# Nanobody substitutions against a SnoaL-like domain-containing protein

The target is a bacterial SnoaL-like domain-containing protein: MPINLPRPIAAYFAADRADGEAVARCFTEDAVVQDEGRTHGGRPAIAAWKADASARYAYTSEPVAMDESDGRTVVTCHLAGDFPGSPVDLRFFFRLQGDKIASLEIIP

The starting nanobody, numbered sequentially along its chain: EVQLVESGGGLVQPGRSLTLSCAASGFEVPPPLYGWYRQAPGKQRELVAAIYLDRTEYADSVKGRFTISRDNAKNSIYLQMNSLRPEDTALYYCAALYLSTMRQYWGQGTQVTVSS

The two are predicted to dock like this:
């Protein structure tokens, strides 16, 4: 059963299939992304973060659960593909501000 | 700087054991997934073993003989290789995979040679 995501979050996953500039536009101007122990602050850094992604593996990413924790929307995504260790789940911790994302933390 | 450094390779006779080590440094958060890969002369690099959190997976050719493990306190990953065969001769690489970007980091490899 597909889950209904808040509009800014749905836009993020749709943009993630396109390119890093589209992803960056989903965020507020001062937004931060924390991923892999690194912080990417502001739209240019966020675009570069997604532009650095590897296309080596064919995989799908599907939101399968959503919850609320400490003012953040937590989306669990199921990743499956030809990468070693597939399948895996990742948790996306979104803090929203209006129609944009103010912060995102990605944790296994 | 992110680094993965393999050690423990060498020349051994068939039937013997080796333990490979991979020291991980420069990661601010431990990668969720590590793998051991090997590349024999004239062959493509192949996955040998992977570990994600507590879950392990192995290539059919090594299942029952090799064991991957991790020690988060030492930021280290191990490959215990028992009952070694000449077909296990290869350059062995440690790799880390970050799943949000599918970005891989590789070590430079450690040679394992199984020969009479």
């Amino acid at each position: 059963m597909p889950i209904n995501l808040p509009r800014p979050i749905a836009a993020y996953f749709a943009a993630d299939r396109a390119d890093g500039e589209a992803v960056a536009r989903c965020f507020t101007e001062d937004a931060v992304v924390q991923d892999e122990g690194r912080t990417h602050g502001g739209r240019p850094a966020i675009a570069a973060w997604k532009a650095d992604a590897s296309a080596r593996y064919a995989y799908t990413s599907e939101p399968v659960a959503m919850d609320e924790s400490d003012g953040r929307t937590v989306v669990t995504c199921h990743l499956a593909g030809d990468f070693p260790g597939s399948p895996v789940d990742l948790r996306f911790f979104f803090r929203l501000q209006g129609d944009k994302i103010a912060s995102l933390e990605i944790i296994p | 700087e992110v680094q993965l450094v393999e050690s423990g390779g060498g020349l051994v006779q068939p039937g013997r054991s080796l333990t490979l080590s991979c020291a991980a440094s420069g990661f601010e958060v431990p990668p969720p997934l590590y793998g051991w890969y090997r590349q024999a002369p004239g062959k493509q690099r192949e996955l040998v073993a992977a570990i994600y959190l507590d879950r392990t997976e192995y290539a059919d050719s090594v299942k029952g003989r090799f064991t991957i493990s991790r020690d988060n306190a030492k930021n280290s990953i191990y490959l215990q290789m028992n009952s070694l065969r000449p077909e296990d001769t290869a350059l062995y690489y440690c790799a880390a995979l970050y799943l949000s970007t599918m970005r891989q980091y590789w070590g430079q490899g450690t040679q394992v040679t199984v020969s009479s």

Every structure and binding outcome here is computed, and none comes from a measurement.

## Round 1: M102Y

The starting design is the first reference. Its M102, in the CDR3 loop, rests against target Y57, Y59 and F83. Is predicted binding better after M102Y, or not?

It is worse. The variant has no reliable modelled placement on the target, so its contacts are uncertain. A rigid aromatic ring may not fit where flexible methionine does.

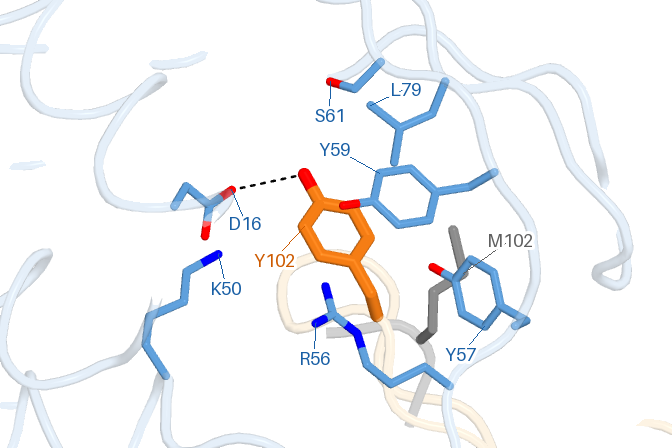
M102Y, with the old side chain gray, the new one orange and target residues, including Y57, Y59 and L79, blue. Here and below, any dashes link polar atoms that lie close in one sampled model; a bond that most other predictions lack is treated as absent in the text.

## Round 2: P32Y/R55N

Binder P32 in CDR1 touches target P108, and binder R55 in CDR2 hydrogen-bonds to the target backbone at G85 and P87. How does P32Y/R55N change binding?

It leaves predicted binding about as it is, and the reference stays. The tyrosine reaches target E36 as well as P108, while the asparagine makes no lasting contact. A gain and a loss may cancel.

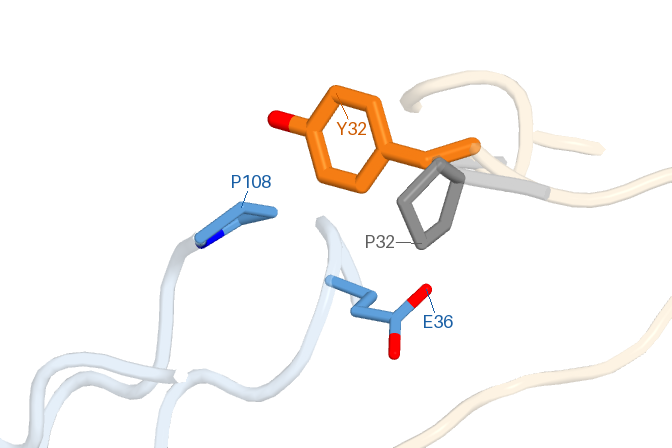
P32Y beside target E36 and P108.

## Round 3: R103Y

Binder R103 in CDR3 forms a salt bridge with target D52 but lies near the target's positive R38. Does R103Y make the binder less sticky?

No, it is predicted to be about equally sticky, and the substitution is not kept. Tyrosine only grazes target D52 and S54. Relief from charge repulsion may offset the lost salt bridge.

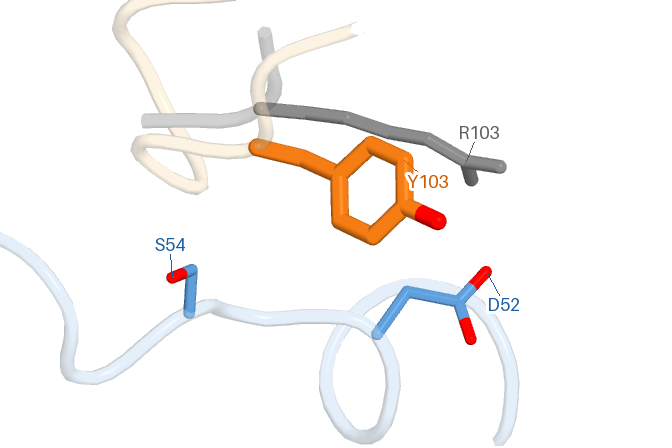
R103Y beside target D52 and S54.

## Round 4: E28L/Y98S

Binder E28 in CDR1 brushes target G37 and R38, while binder Y98 in CDR3 leans on target E36. Does E28L/Y98S improve predicted binding, or not?

It does, and this becomes the reference. Leucine settles against target G37, and serine hydrogen-bonds to target E36. The backbone of binder G26 also gains a bond to target R38. A small hydroxyl side chain may suit the glutamate better than a ring does, but neither substitution is tested alone.

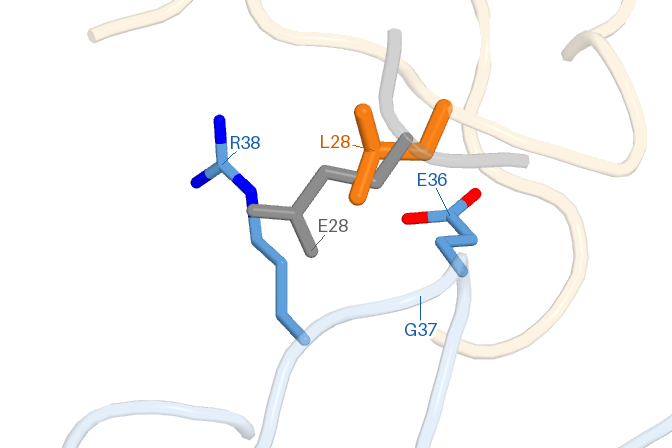
E28L beside target E36, G37 and R38.

## Round 5: L33V/Q104E

Binder L33 in CDR1 contacts target P84, and binder Q104 in CDR3 hydrogen-bonds to target Y57. What does L33V/Q104E do to binding?

It boosts predicted binding, and both substitutions carry forward. Valine keeps the proline contact. Glutamate hydrogen-bonds to target S54 and Y57 and forms a salt bridge with target R56. That charge pairing is a plausible reason, though valine may contribute too.

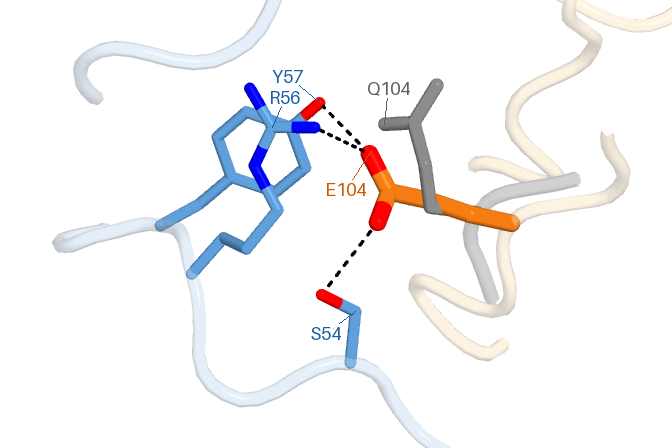
Q104E beside target S54, R56 and Y57.

## Round 6: M102Q

Binder M102 now lies against target Y59 and F83 and shares a backbone hydrogen bond with target S54. Is the M102Q variant less sticky?

Yes, it is predicted to be less sticky, so methionine stays. Glutamine keeps the backbone bond and adds one to target A55, but loses contact with target F83. A polar amide probably suits these aromatic surroundings poorly.

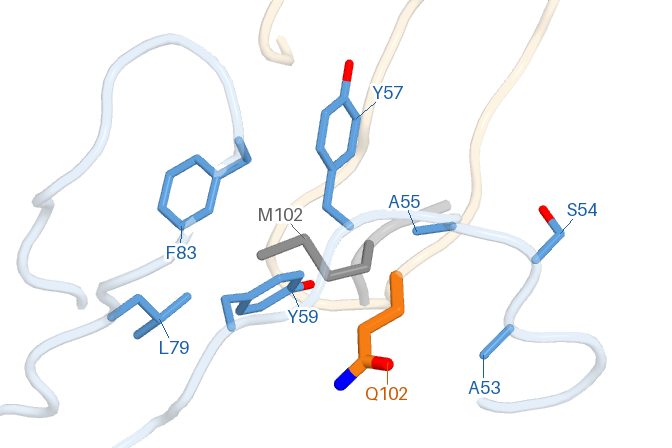
M102Q among target S54, A55, Y59 and F83.

## Round 7: G26Y

Binder G26 in CDR1 hydrogen-bonds to target R38 through its backbone. Is modelled binding better after G26Y, or not?

Better, yes, and the variant becomes the reference. Tyrosine both hydrogen-bonds to target R38 and lies against it, and binder V29 gains a backbone bond with target E36. The ring likely offers the arginine a surface that glycine cannot.

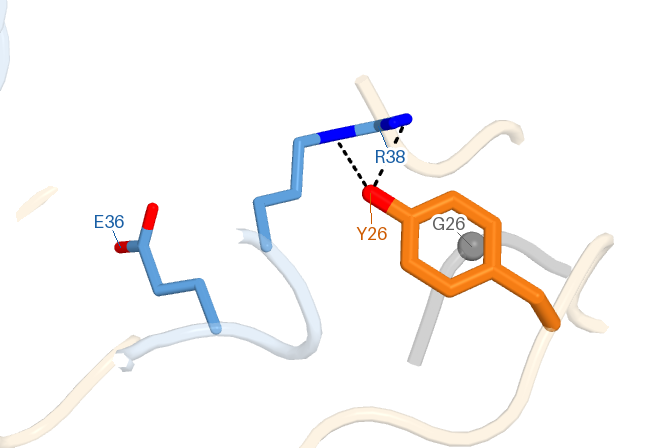
G26Y near target E36 and R38, with the old binder laid onto the new pose.

## Round 8: L97Y/Y105F

In the binder's CDR3, L97 nestles against target Y57, F83 and P84, and Y105 hydrogen-bonds to target E36. How does L97Y/Y105F affect binding?

It erodes predicted binding, and the reference stands. The new tyrosine keeps target Y57 and F83 but misses P84. Phenylalanine, lacking a hydroxyl, loses the hydrogen bond and finds no stable partner. Either loss could explain the decline.

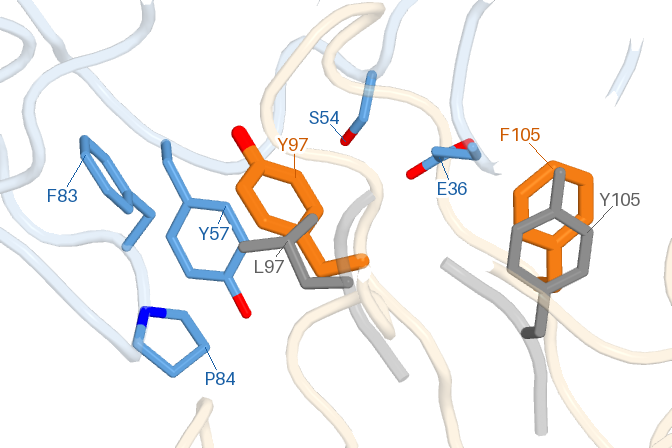
L97Y/Y105F with target E36, Y57, F83 and P84.

## Round 9: Y52I/R55K

In the binder's CDR2, Y52 touches target V88, and R55 bonds to the target backbone at G85 and P87. With Y52I/R55K, does the binder become less sticky?

Yes, by prediction, and the pair is dropped. Isoleucine only skims target G85 and V88, and lysine holds no consistent contact. The loop seems to lose its hold, though the blame cannot be divided.

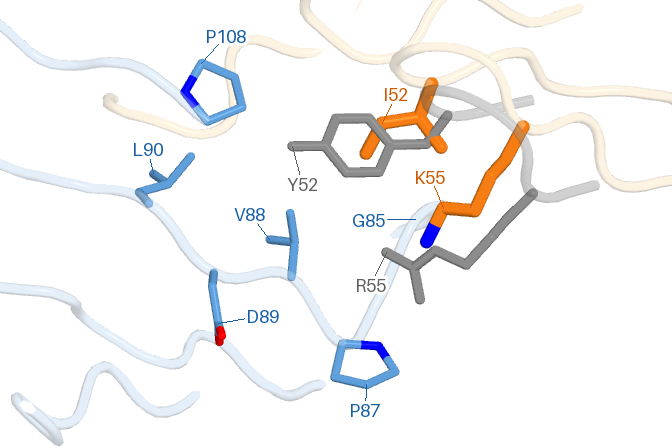
Y52I/R55K near target G85, P87 and V88.

## Round 10: M102L

Binder M102 still meets target Y59 and F83, with its backbone bonded to target S54. Is computed binding better after M102L, or not?

It is worse, so the reference is unchanged. Leucine contacts target Y57, Y59 and F83, but the backbone bond disappears. Taken with the tyrosine and glutamine results, this suggests that methionine's slender shape matters along with its nonpolar character.

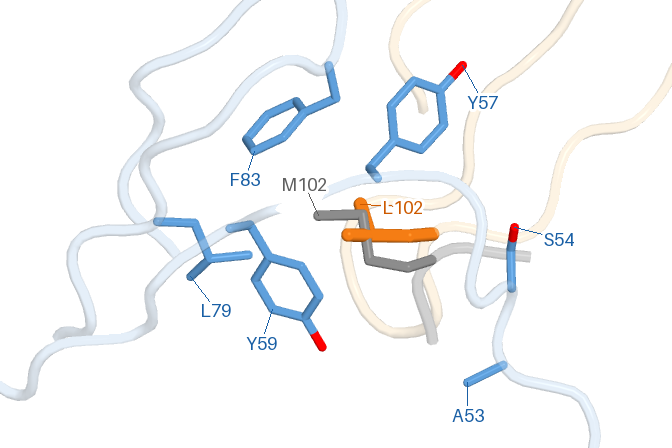
M102L among target S54, Y57, Y59 and F83.

## Round 11: R55I/S100R

Binder R55 bonds to target G85 and P87. Binder S100 in CDR3 touches target I106 and hydrogen-bonds to target D35 and, through its backbone, target K50. How does R55I/S100R change binding?

It sharply erodes predicted binding and is discarded. No dependable arrangement of the complex emerges. Arginine may be too large for the serine's site, and isoleucine's side chain cannot donate hydrogen bonds, but there are no contacts to confirm either explanation.

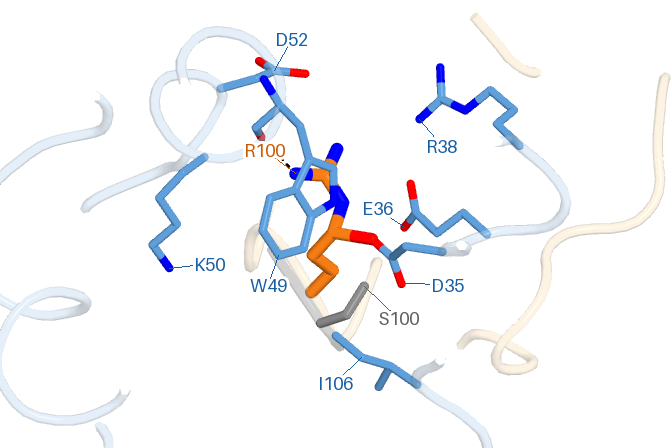
S100R near target D35, E36, K50 and I106.

## Round 12: V33Y/R55S

Binder V33 sits on target P84, next to the stretch of backbone that binder R55 bonds to. Does V33Y/R55S leave the binder less sticky?

Yes, it is predicted to be far less sticky, and neither substitution is kept. Tyrosine covers target P84 and G85, but serine makes no lasting contact. Ring bulk or lost bonds could be responsible, although round 2 loses those same bonds with little net effect.

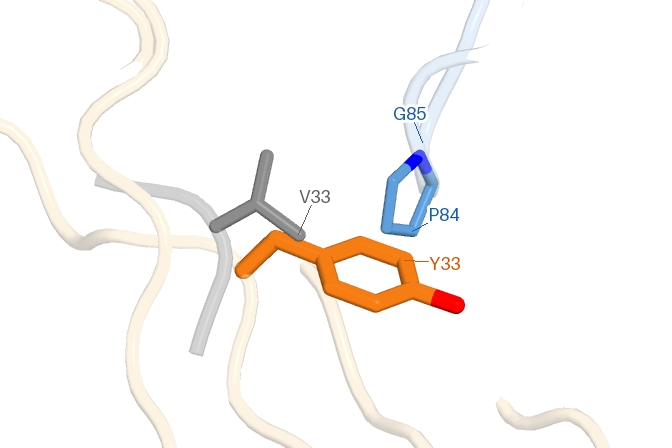
V33Y beside target P84 and G85.

## Round 13: R55K/R103K

Binder R55 bonds to target G85 and P87. Binder R103 now forms a salt bridge with target E36 and bonds to the target backbone at A48 and W49. Is predicted binding better after R55K/R103K, or not?

Better, yes, giving a new reference. Binder K55 keeps both backbone bonds, unlike in round 9. Binder K103 gives up the salt bridge but adds a bond to the backbone of target A51. Lysine may fit the carbonyls at this helix end well, but its effect is not isolated.

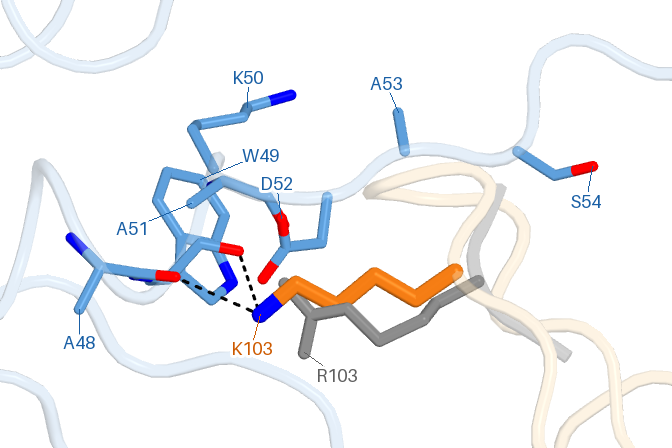
R103K beside target A48, W49 and A51.

## Round 14: P30R/P32N

In the binder's CDR1, P30 rests on target P108, and P32 grazes target E36. What does P30R/P32N do to binding?

It weakens predicted binding, so both prolines stay. The new residues make much the same contacts, which leaves the decline largely unexplained. Binder V29 does lose a backbone bond with target G37, hinting that the prolines help shape the loop.

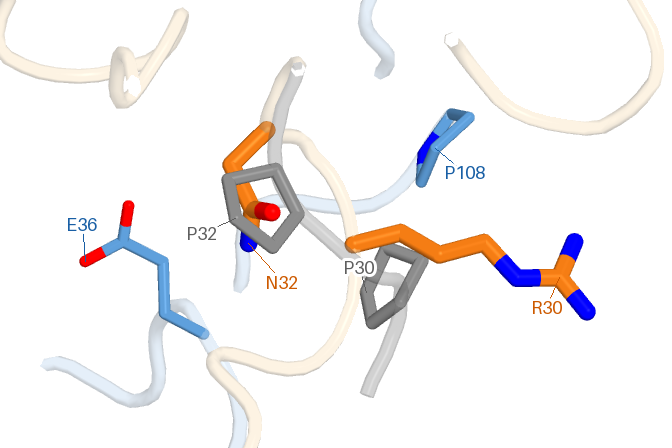
P30R/P32N with target E36 and P108.

## Round 15: L53A/L97E

Binder L53 in CDR2 hardly reaches target P108, while binder L97 contacts target Y57, F83 and P84. Is the binder less sticky with L53A/L97E?

Yes, far less in the prediction, and the reference holds. Alanine has no stable contact. Glutamate forms a salt bridge with target R56 but leaves target F83 and P84, and binder K55 loses both its bonds. The new charge pair probably cannot replace the nonpolar packing, though alanine may share the blame.

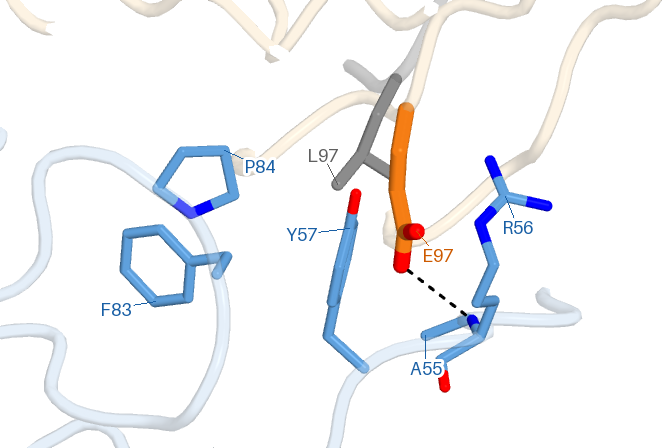
L97E with target R56, Y57, F83 and P84.

## Round 16: P30R/Y52I

Binder P30 lies against target P108, and binder Y52 against target V88. Does P30R/Y52I improve modelled binding, or not?

It does not. The variant is far worse and is set aside. Arginine keeps target P108 and gains a backbone bond with target E36, while isoleucine shifts to target G85. Binder V29 again loses its bond with target G37. Disturbances in the two loops may add up.

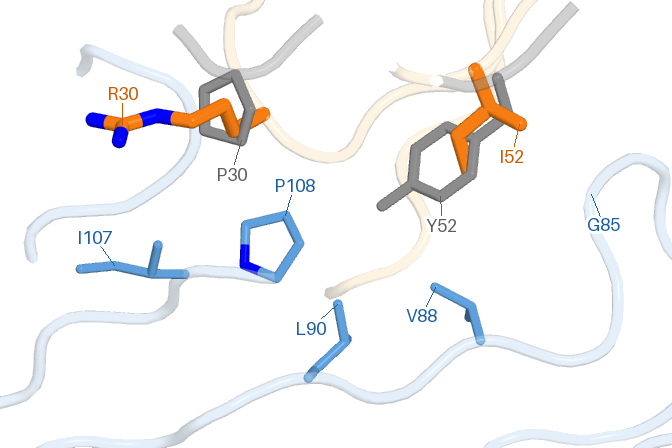
P30R/Y52I with target G85, V88 and P108.

## Round 17: P31L/Y52I

Binder P31 in CDR1 has no regular target partner, and binder Y52 touches target V88. How does P31L/Y52I alter binding?

It greatly erodes predicted binding and is not adopted. Leucine reaches target E36, but binder V29 loses its bond with target G37 and binder P30 leaves target P108. Isoleucine again meets target G85 instead of V88. Every variant with Y52I declines, which suggests the ring matters, though it is never replaced alone.

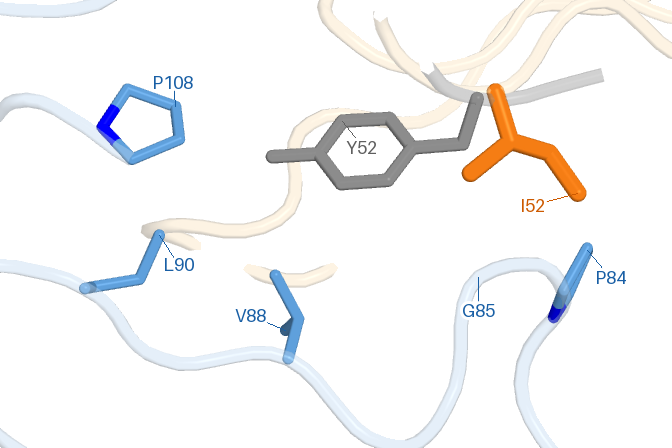
Y52I near target P84, G85 and V88.

## Round 18: E57K/L97V

Binder E57 in CDR2 hydrogen-bonds to the backbone of target G85, and binder L97 touches target Y57, F83 and P84. Does E57K/L97V make the binder less sticky?

Yes, it is predicted to be much less sticky, and the pair is rejected. Lysine finds no lasting contact, and the shorter valine misses target F83. Binder K55 also loses its bond to target G85. Charge reversal and reduced packing could both contribute.

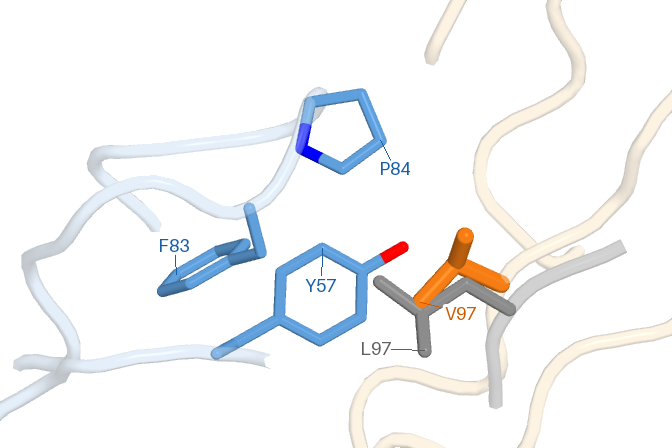
L97V beside target Y57, F83 and P84.

## G26Y/E28L/L33V/R55K/Y98S/R103K/Q104E

The best design is the reference from round 13, predicted to bind far better than the start and with a confidently modelled interface: EVQLVESGGGLVQPGRSLTLSCAASYFLVPPPVYGWYRQAPGKQRELVAAIYLDKTEYADSVKGRFTISRDNAKNSIYLQMNSLRPEDTALYYCAALSLSTMKEYWGQGTQVTVSS

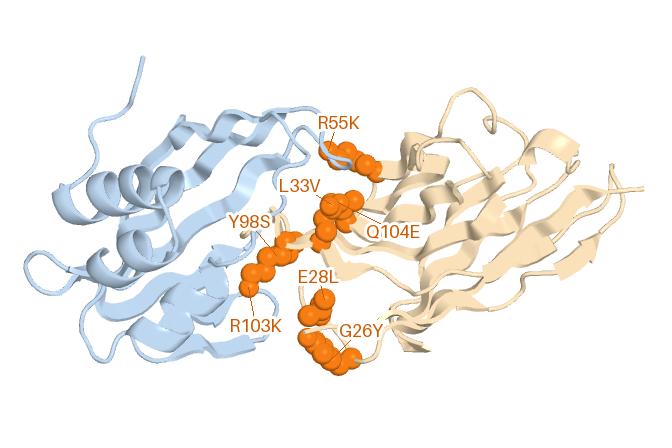
The whole final complex, with the target pale blue, the binder pale orange and side chains that differ from the start as orange spheres.

## What this target wants from a binder

The predictions favor nonpolar CDR3 side chains around target F83, supplied by binder L97, L99 and M102. Methionine at 102 outperforms tyrosine, glutamine and leucine. Polar contacts surround this core: small binder serines at 98 and 100 meet target E36 and D35, binder K103 bonds to the backbone at a target helix end, and binder E104 pairs with target R56.

Outside CDR3, the clearest predicted gain is a tyrosine at binder position 26 against target R38. Paired substitutions give weaker support to binder V33 on target P84, binder Y52 on target V88, and binder K55 and E57 along the target backbone near G85.

The predictions disfavor replacing binder M102. With less certainty about individual causes, they also argue against a charged, shorter or bulkier side chain at binder position 97, a large one at 100, a positive one at 57, and removing the binder's Y52 ring or CDR1 prolines.